Target, DUF2442 domain-containing protein: MEPLVDITTVDVVGEYRLRLVFEDGTVGEVDFTGRDWRGVFEPLRDPAYFARVDVDPEGGTISWPNGADMAPEPLHEEARRNAVQPAPSTG
Starting binder, an antibody Fv with heavy (VH) and light (VL) chains: VH: EVQLVESGPSLVKPSQTLSLTCSVTGDSIRSDYWNWIRKFPGNKLEFMGYISRRGRTYYKPSLKSRISITRDTSKNQYFLQLNSVTAEDTATYYCARKLRFDLDNDEIKSYWGQGTSVTVSS VL: DIQMTQTTSSLSASLGDGITISCRASQDTDTPLNWYQQKPDGTVKLLIYYDDNLKSGVPSRFSGSGSGTDYSLTISNLEQEDIATYFCQQEDKSSSTFGGGTKLEIK

A model of the two together, with the target as the first chain:
């Protein structure tokens, strides 16, 4: 059984760079610089619009005001490759 | 490719429970939201409810007292149960995946089953 | 709850004509609106998503417009294959609601 990789927090850390926190404790950055935004994502060609990203907690992923969202699994894989700090601990 | 197939009885007696199965291939039902929708004889579509990635359910308020949506992730199936049916529940029932834009392929994906006709009659 | 109203339940038009199908939401919730085509054989096909985006593979003679509470599907240069019932739908994170449908007939 594959674990859920829902996103719980998003921070804009560069023009097209996001820091993501996942439910499994993964924290990492994803970089969208140079992406060819098409269709429902065309507004993201404006960096100010890209920065309006937020978490959709019911969908477990990031979304933009026009309803565009992404599957969290590819974002999780990229964030693991670009981990920026250890997962928070509780205790 | 994602495929959804509805199955279950085509005739159910009034006051009984209608039970339908949606069998999904080509994707894991744990990866998305899965809807039940029905079409009445007058061609009106009604959203009935969904089961989410986390197994949480939402039911249309008018059906909430009679509906249950569940899943079996090991069989990659999800289910509709509608209790205390009447002739007004006669419809074609569809399972459908929530719309999702696939960024890797730059296209929106819309998946519906072919529908299964259910008549509620003595 | 959002209610979606398609005031016209049936339309007749000639091949080559243009038609507009209207859909009204009971309130403005900033929820994306989609349009579906249901063919006589029962097949359901997405045409327009997020108000005005044409799904890949759908002919360009279909278009969506509107915002807030008032939305339209326009079909230009009608063809025989366009005989169908057309539904608007709003889907938010907690619910989904369909309009009552508009049946298109070609005379």

The site considered here was formed by loops and strands around Asp6, Val30, Asp31, Arg35, Arg38 to Phe41 and Asp56 to Gly60 of the target, together with the loop and helix running from Asp69 to Arg81. It was chemically mixed. Acidic side chains (Asp6, Glu23, Asp56, Glu58, Asp69, Glu73, Glu77, Glu78) lay close to basic ones (Arg35, Arg38, Arg81) and to nonpolar ones (Leu4, Phe32, Val40, Phe41, Met70, Leu75). Residues were numbered sequentially along each chain. Structures and binding outcomes alike were computed, and nothing reported here was measured in an experiment.

The first candidate carried two mutations in CDR-H3 of the binder, VH Arg100Ile and VH Asp106Asn. With both made, recognition of the target was predicted to continue about unaltered, and the starting design was kept. Neither the starting design nor this candidate was modelled in an arrangement reliable enough to assign contacts. The exchange of a charged side chain for a nonpolar one at position 100, and of an acid for its neutral amide at 106, therefore could not be interpreted.

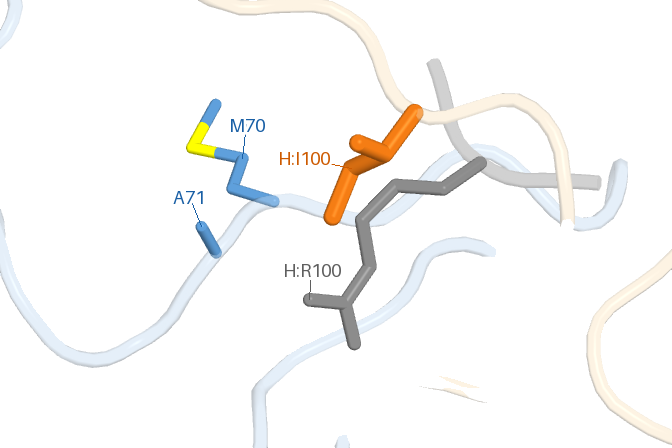
Close-up of VH Arg100Ile near Met70 and Ala71 of the target, with the old side chain in gray, the new one in orange and the target's residues in blue. In every panel, a dashed line is a polar contact in that particular model; the text counts only contacts that most of the models share.

The second candidate combined VH Leu103Tyr in CDR-H3 with VL Asp30Glu and VL Pro32Lys in CDR-L1. What these mutations did to binding, by prediction, was strengthen it, and all three were carried forward. The interface could now be read. VH Tyr103 lay against Phe32, Arg35 and Met70 of the target and hydrogen-bonded to Arg35, while VL Lys32 hydrogen-bonded to the backbone of Gly67. VL Glu30 made only marginal contact near Val40, Pro65 and Asn66. An aromatic side chain with a polar group plausibly suited a patch that was itself part nonpolar and part charged, although the three mutations were not separated.

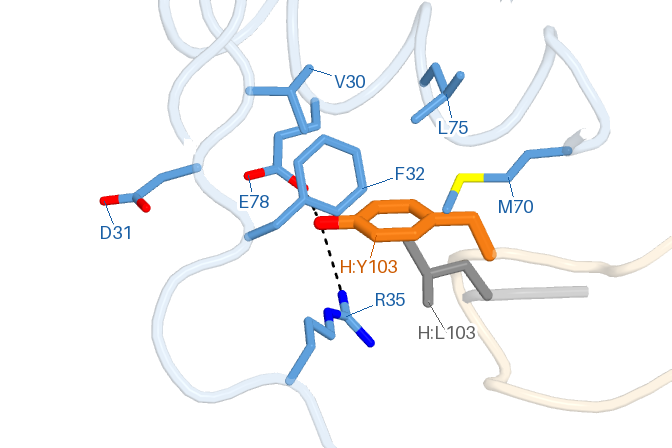
Close-up of VH Leu103Tyr, with the old binder laid onto the new pose, beside Val30, Asp31, Phe32, Arg35, Met70, Leu75 and Glu78 of the target.

The third candidate changed VH Arg54Met and VH Arg56Lys in CDR-H2 and VH Arg100Ile in CDR-H3. The binding verdict was a predicted improvement, and this became the best design so far. The contacts moved in both directions. Arg54 had formed salt bridges with Asp6 and Glu23, which Met54 gave up for contact with Glu58; Lys56 also settled against Glu58. Ile100 replaced the loose contacts of Arg100 with closer ones to Asp69, Met70 and Ala71. VH Ser31 and Tyr33 gained hydrogen bonds to Asp6 and Asp56, whereas VH Arg53 lost its salt bridge with Glu73 and VL Lys93 its own with Asp56. The nonpolar match of Ile100 with Met70 and Ala71 may have contributed, but the gain belonged to the set.

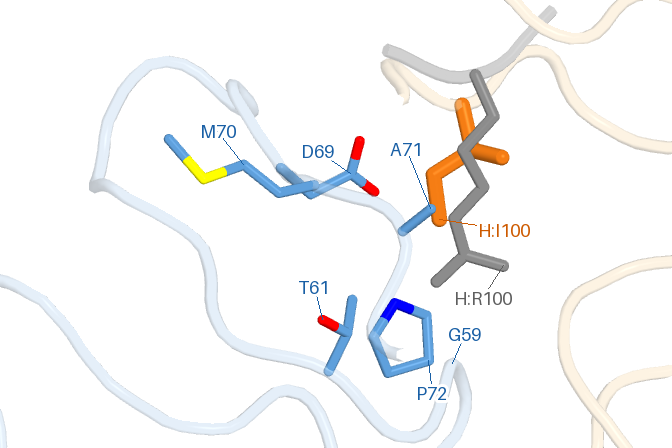
Close-up of VH Arg100Ile beside Gly59, Thr61, Asp69, Met70, Ala71 and Pro72 of the target.

The fourth candidate paired VH Phe101Tyr in CDR-H3 with VL Thr31Gly in CDR-L1. Its interface was predicted to be better than that of the best design so far, which it replaced. Phe101 had rested on Phe41 of the target, with a backbone-to-backbone hydrogen bond to Ala71. Tyr101 kept both contacts and added Met70. VL Thr31 had made no steady contact, and Gly31 came only lightly near Gly39 and Val40. The salt bridge between VL Lys93 and Asp56 also returned. Retaining an aromatic ring against Phe41 probably preserved the nonpolar contact, but which mutation brought the gain was not resolved.

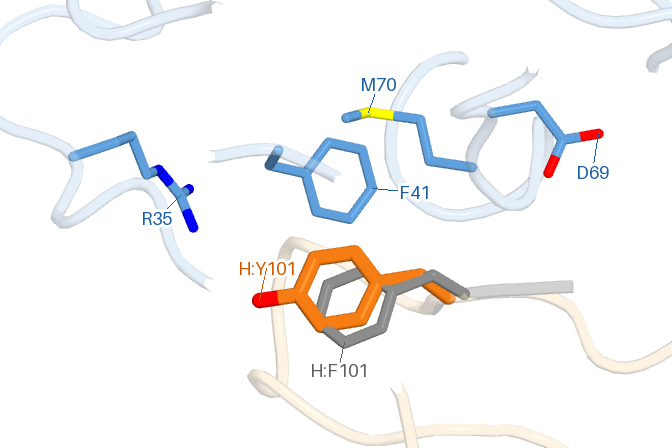
Close-up of VH Phe101Tyr beside Arg35, Phe41, Asp69 and Met70 of the target.

The fifth candidate altered CDR-L2 twice, through VL Tyr50Ala and VL Asn53Glu. It was modelled as engaging the target less strongly than the best design so far did, and was set aside. Glu53 gained a salt bridge with Arg38 and a hydrogen bond to the backbone of Gly39, where Asn53 had made only slight contact. Ala50, however, no longer reached Val40 and touched Gly39 instead. The loss of the large aromatic side chain may have outweighed the new charge pairing.

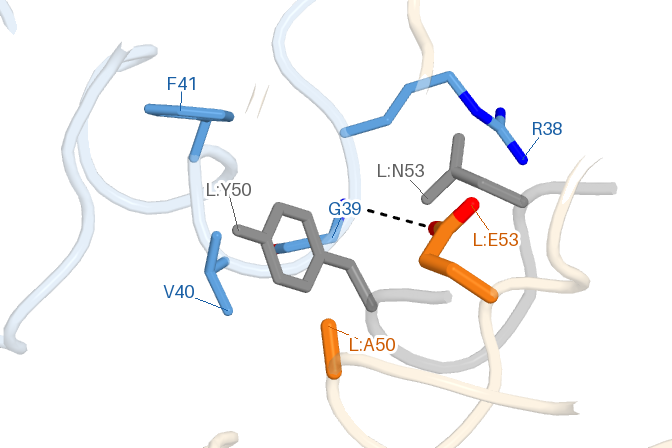
Close-up of VL Tyr50Ala and VL Asn53Glu beside Arg38, Gly39, Val40 and Phe41 of the target.

The sixth candidate comprised VH Arg30Thr in CDR-H1 with VH Ile100Leu and VH Tyr103Ser in CDR-H3. The binder was predicted to be looser than the best design so far, which therefore stood. Leu100 kept the contacts of Ile100 with Met70 and Ala71. Thr30 retained only a weak touch on Leu4 and Asp6, where Arg30 had lain firmly against Leu4. Ser103 lost the contact with Phe32 and the backbone hydrogen bond to Arg35, and was left with slight contacts. Serine was probably too small to fill the space the tyrosine had occupied.

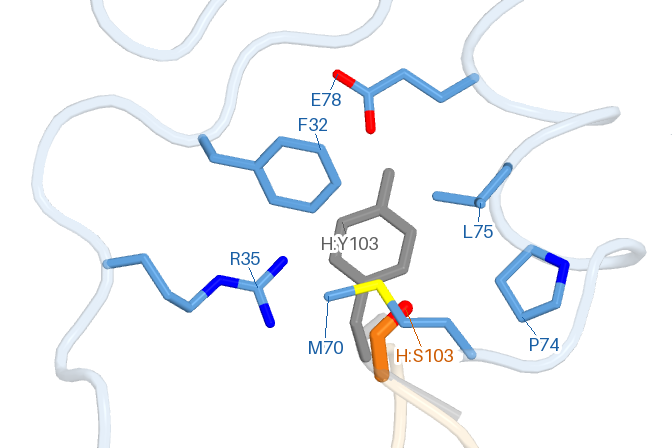
Close-up of VH Tyr103Ser beside Phe32, Arg35, Met70, Pro74, Leu75 and Glu78 of the target.

The seventh candidate lengthened two acids of CDR-H3, through VH Asp102Glu and VH Asp104Glu. With these in place, recognition of the target was predicted to deteriorate, and neither was retained. Contact with Pro74 was not the difficulty: Glu102 met it more closely than Asp102 had, and Glu104 kept it. Glu104, however, came near Glu78 of the target, and repulsion between the two negative charges offered a likely reason for the decline.

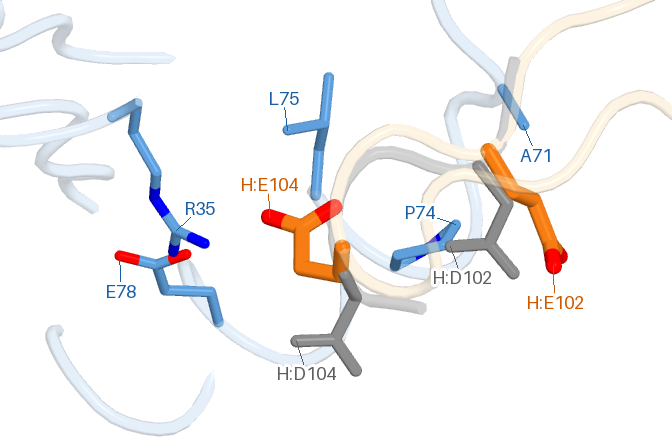
Close-up of VH Asp104Glu and VH Asp102Glu beside Arg35, Ala71, Pro74, Leu75 and Glu78 of the target.

The eighth candidate held three CDR-H3 mutations: VH Ile100His, VH Tyr103Phe and VH Asp104Ile. What they did to binding, by prediction, was weaken it greatly, and the best design so far was unchanged. Several contacts actually grew. Phe103 kept its backbone hydrogen bond to Arg35 and added Trp37 and Phe41, and Ile104 reached Phe32, Pro74, Leu75 and Glu78. Against this, His100 lost Met70, and the hydrogen bonds of VH Ser31 to Asp6 and VH Tyr33 to Asp56 disappeared. These losses seemed too modest to account for so large a fall.

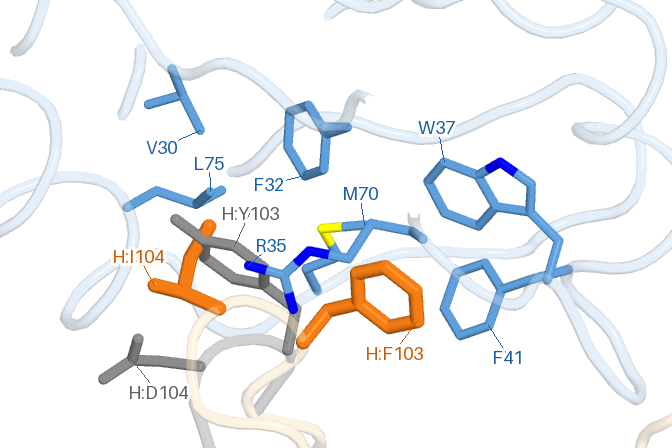
Close-up of VH Tyr103Phe and VH Asp104Ile beside Val30, Phe32, Arg35, Trp37, Phe41, Met70 and Leu75 of the target.

The ninth candidate combined VH Met54Arg in CDR-H2, which restored the starting residue, with VH Asn105Thr in CDR-H3. The verdict on binding was a predicted improvement, and both mutations were carried forward. Arg54 kept its contact with Glu58 and regained salt bridges with Asp6 and Glu23. Arg53 beside it paired with Glu73 and hydrogen-bonded to the backbone of Gly59, while the hydrogen bonds from VH Ser31 and Tyr33 were lost. Position 105 had no steady contact before or after. Positive charge facing an acidic patch was the likeliest source of the gain.

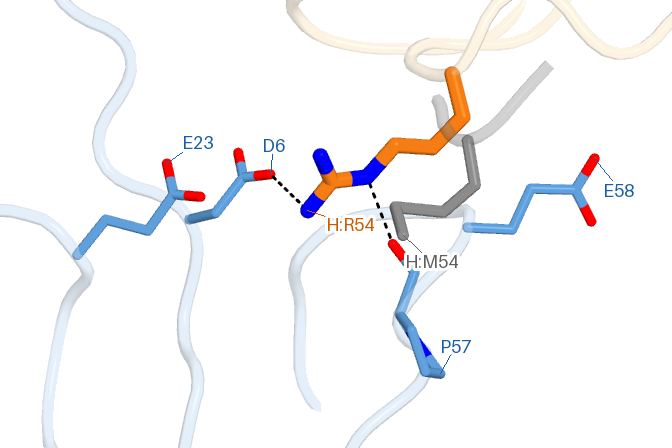
Close-up of VH Met54Arg beside Asp6, Glu23, Pro57 and Glu58 of the target.

The tenth candidate replaced two acids of CDR-H3 with their amides, VH Asp104Asn and VH Asp106Asn. Its interface was predicted to be better than that of the best design so far, and it took that place. Asp104 had only grazed Pro74; Asn104 hydrogen-bonded to the backbone of Pro74 and to Glu77. Asn106 gave up the salt bridge that Asp106 had formed with Arg35, a cost that the pair as a whole evidently absorbed. Removal of a negative charge beside Glu77 and Glu78 plausibly helped at position 104.

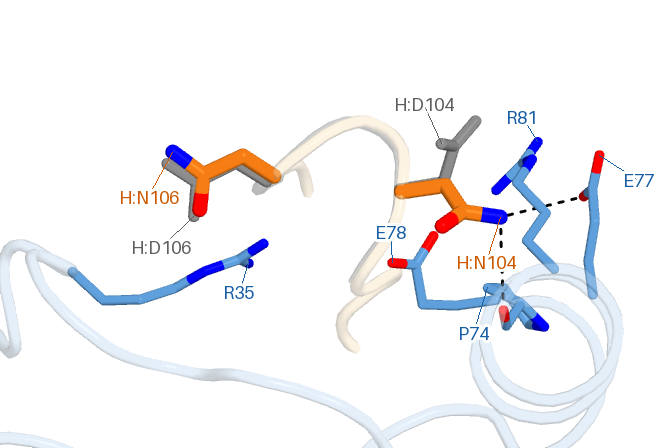
Close-up of VH Asp104Asn and VH Asp106Asn beside Arg35, Pro74, Glu77, Glu78 and Arg81 of the target.

The eleventh candidate joined VH Tyr33Ala in CDR-H1 to VL Tyr50Gln in CDR-L2. It was modelled as engaging the target less strongly than the best design so far did, and was not adopted. Ala33 lost the slight contacts of Tyr33 with Glu58 and Gly59. Gln50 still lay against Val40 and Phe41, but without an aromatic ring. The hydrogen bond from VH Asn104 to the Pro74 backbone and the contact of VL Asp51 with Gly39 also went. Loss of aromatic surface at both positions was a reasonable, though unseparated, explanation.

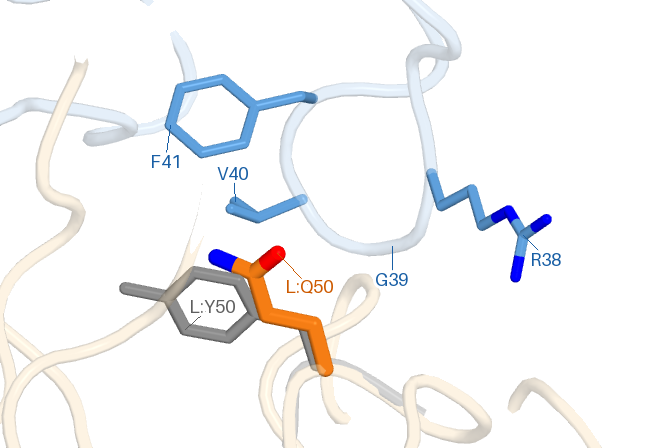
Close-up of VL Tyr50Gln beside Arg38, Gly39, Val40 and Phe41 of the target.

The twelfth candidate carried VH Arg54Tyr in CDR-H2 and VH Asp102Ser in CDR-H3. The binder was predicted to be far looser than the best design so far, and neither mutation was kept. Tyr54 touched Leu4, Asp6, Gly59 and Gly60 and hydrogen-bonded to Asp6, but it could not replace the salt bridge of Arg54. Ser102 had weaker contact with Pro74 than Asp102. The hydrogen bonds of VH Ser52 to Glu58 and of VH Asn104 to Glu77 and the Pro74 backbone vanished as well. Loss of positive charge beside Asp6 probably contributed.

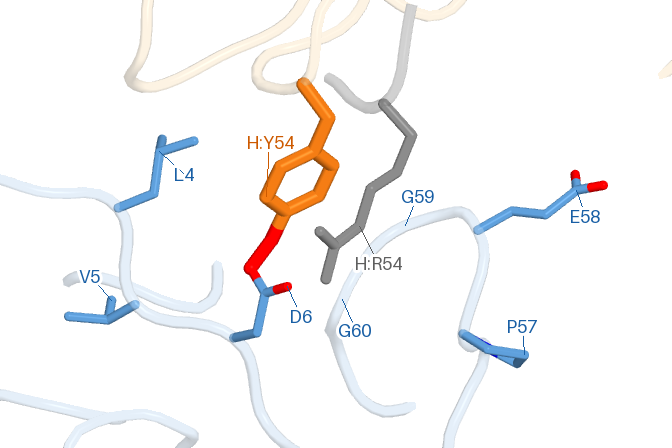
Close-up of VH Arg54Tyr beside Leu4, Val5, Asp6, Pro57, Glu58, Gly59 and Gly60 of the target.

The thirteenth candidate consisted of VH Arg30Tyr in CDR-H1 with VL Tyr50Arg and VL Asp52Glu in CDR-L2. With all three made, recognition of the target was predicted to deteriorate severely, and the best design so far remained. Before the change, Arg30 had lain against Met1 and Leu4, Tyr50 against Val40 and Phe41, and Asp52 lightly against Arg38. Afterwards no dependable arrangement was modelled, so the new side chains could not be assigned contacts or individual blame.

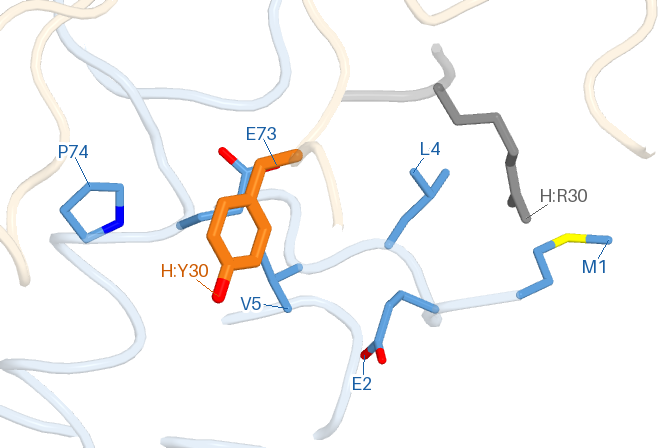
Close-up of VH Arg30Tyr, with the variant laid onto the earlier design's pose, beside Met1, Glu2, Leu4, Val5, Glu73 and Pro74 of the target.

The fourteenth candidate paired VH Arg30Glu in CDR-H1 with VL Gly31Ser in CDR-L1. What the pair did to binding, by prediction, was weaken it, and it was not carried forward. Glu30 kept Leu4 but lost Met1. Ser31 preserved the backbone-to-backbone hydrogen bond with Val40 and added contact with Gly39, although VL Asp51 lost its own contact there. Reversing the charge at position 30, near the acidic Glu2 and Asp6, may have been unfavorable.

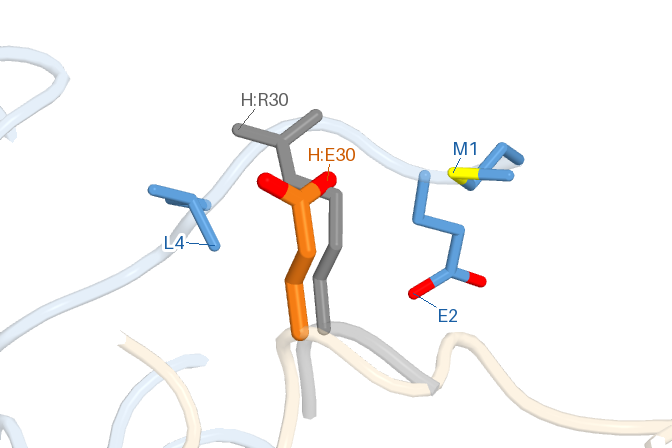
Close-up of VH Arg30Glu beside Met1, Glu2 and Leu4 of the target.

The fifteenth candidate held VH Tyr103Trp in CDR-H3 and VL Lys93Asn in CDR-L3. The binding verdict was a large predicted worsening, and both mutations were dropped. Trp103 gained Met70 and Pro74 and kept the backbone hydrogen bond to Arg35, but lost the side-chain hydrogen bond of Tyr103 to the backbone of Asp31. Asn93 only brushed Asp56 and Asp69, with which Lys93 had formed salt bridges. The uncharged asparagine could not sustain that pairing, a probable part of the loss.

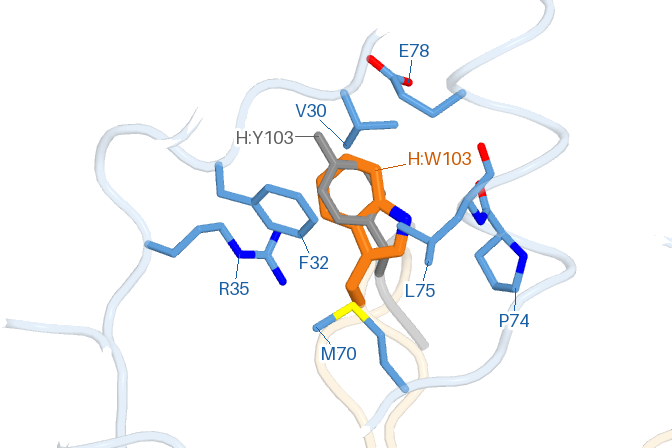
Close-up of VH Tyr103Trp beside Val30, Phe32, Arg35, Met70, Pro74, Leu75 and Glu78 of the target.

The sixteenth candidate combined VH Arg53Tyr in CDR-H2 with VH Tyr101Glu in CDR-H3. Its interface was predicted to be far worse than that of the best design so far, which was retained. Arg53 had bridged Asp6 and Glu73 and hydrogen-bonded to the Gly59 backbone; Tyr101 had hydrogen-bonded to Arg35 and lain against Phe41 and Met70. No trustworthy arrangement was modelled for the variant. Removing a positive charge from an acidic patch and placing a negative one on a largely nonpolar contact were both plausible causes.

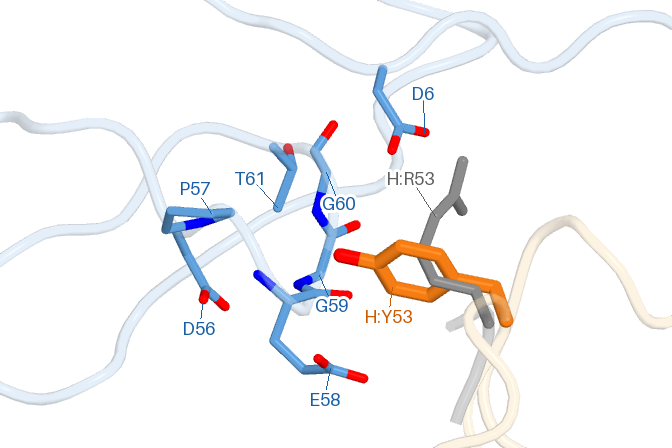
Close-up of VH Arg53Tyr, with the variant laid onto the earlier design's pose, beside Asp6, Asp56, Pro57, Glu58, Gly59, Gly60 and Thr61 of the target.

The overall best was thus the tenth candidate, predicted to bind far better than the starting design and modelled with a well-defined interface.

Final binder, VH and VL: VH: EVQLVESGPSLVKPSQTLSLTCSVTGDSIRSDYWNWIRKFPGNKLEFMGYISRRGKTYYKPSLKSRISITRDTSKNQYFLQLNSVTAEDTATYYCARKLIYDYNTNEIKSYWGQGTSVTVSS VL: DIQMTQTTSSLSASLGDGITISCRASQDTEGKLNWYQQKPDGTVKLLIYYDDNLKSGVPSRFSGSGSGTDYSLTISNLEQEDIATYFCQQEDKSSSTFGGGTKLEIK

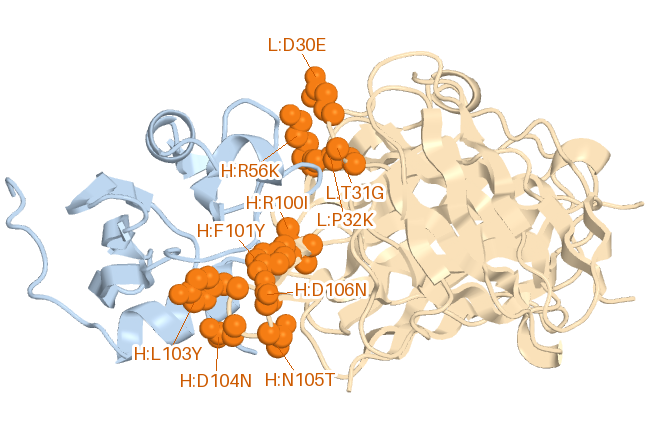
The whole final complex, with the target in pale blue, the binder in pale orange and the side chains that differ from the start as orange spheres.

Taken together, the predictions favored a binder that met this target with positive charge at the edges and aromatic and nonpolar side chains towards the middle. In CDR-H2, arginine at VH 53 and 54 suited Asp6 and Glu73, and tyrosine at either position accompanied a large loss. Methionine at 54 had been tolerated within an improving set, so that arginine was favored rather than indispensable. Arginine was also favored at VH 30, where threonine, tyrosine and glutamate each appeared in weaker candidates, and lysine at VL 93, opposite Asp56 and Asp69.

In CDR-H3, tyrosine was favored at VH 103, since serine, phenylalanine and tryptophan all occurred in weaker candidates, and at VH 101, against Phe41 and Met70. A nonpolar residue suited VH 100, where isoleucine met Met70 and Ala71. At VH 104, near Glu77 and Glu78, neutral asparagine was preferred to an acid, and glutamate and isoleucine did not serve. In the light chain, tyrosine at VL 50 was favored against Val40 and Phe41 over alanine, glutamine and arginine.

The predictions therefore advised against added negative charge near Glu77 and Glu78, loss of positive charge near Asp6, and loss of the aromatic rings at VH 101, VH 103 and VL 50. Because every candidate combined mutations, these remained inferences about positions rather than isolated effects, and extra contacts alone did not guarantee a better prediction.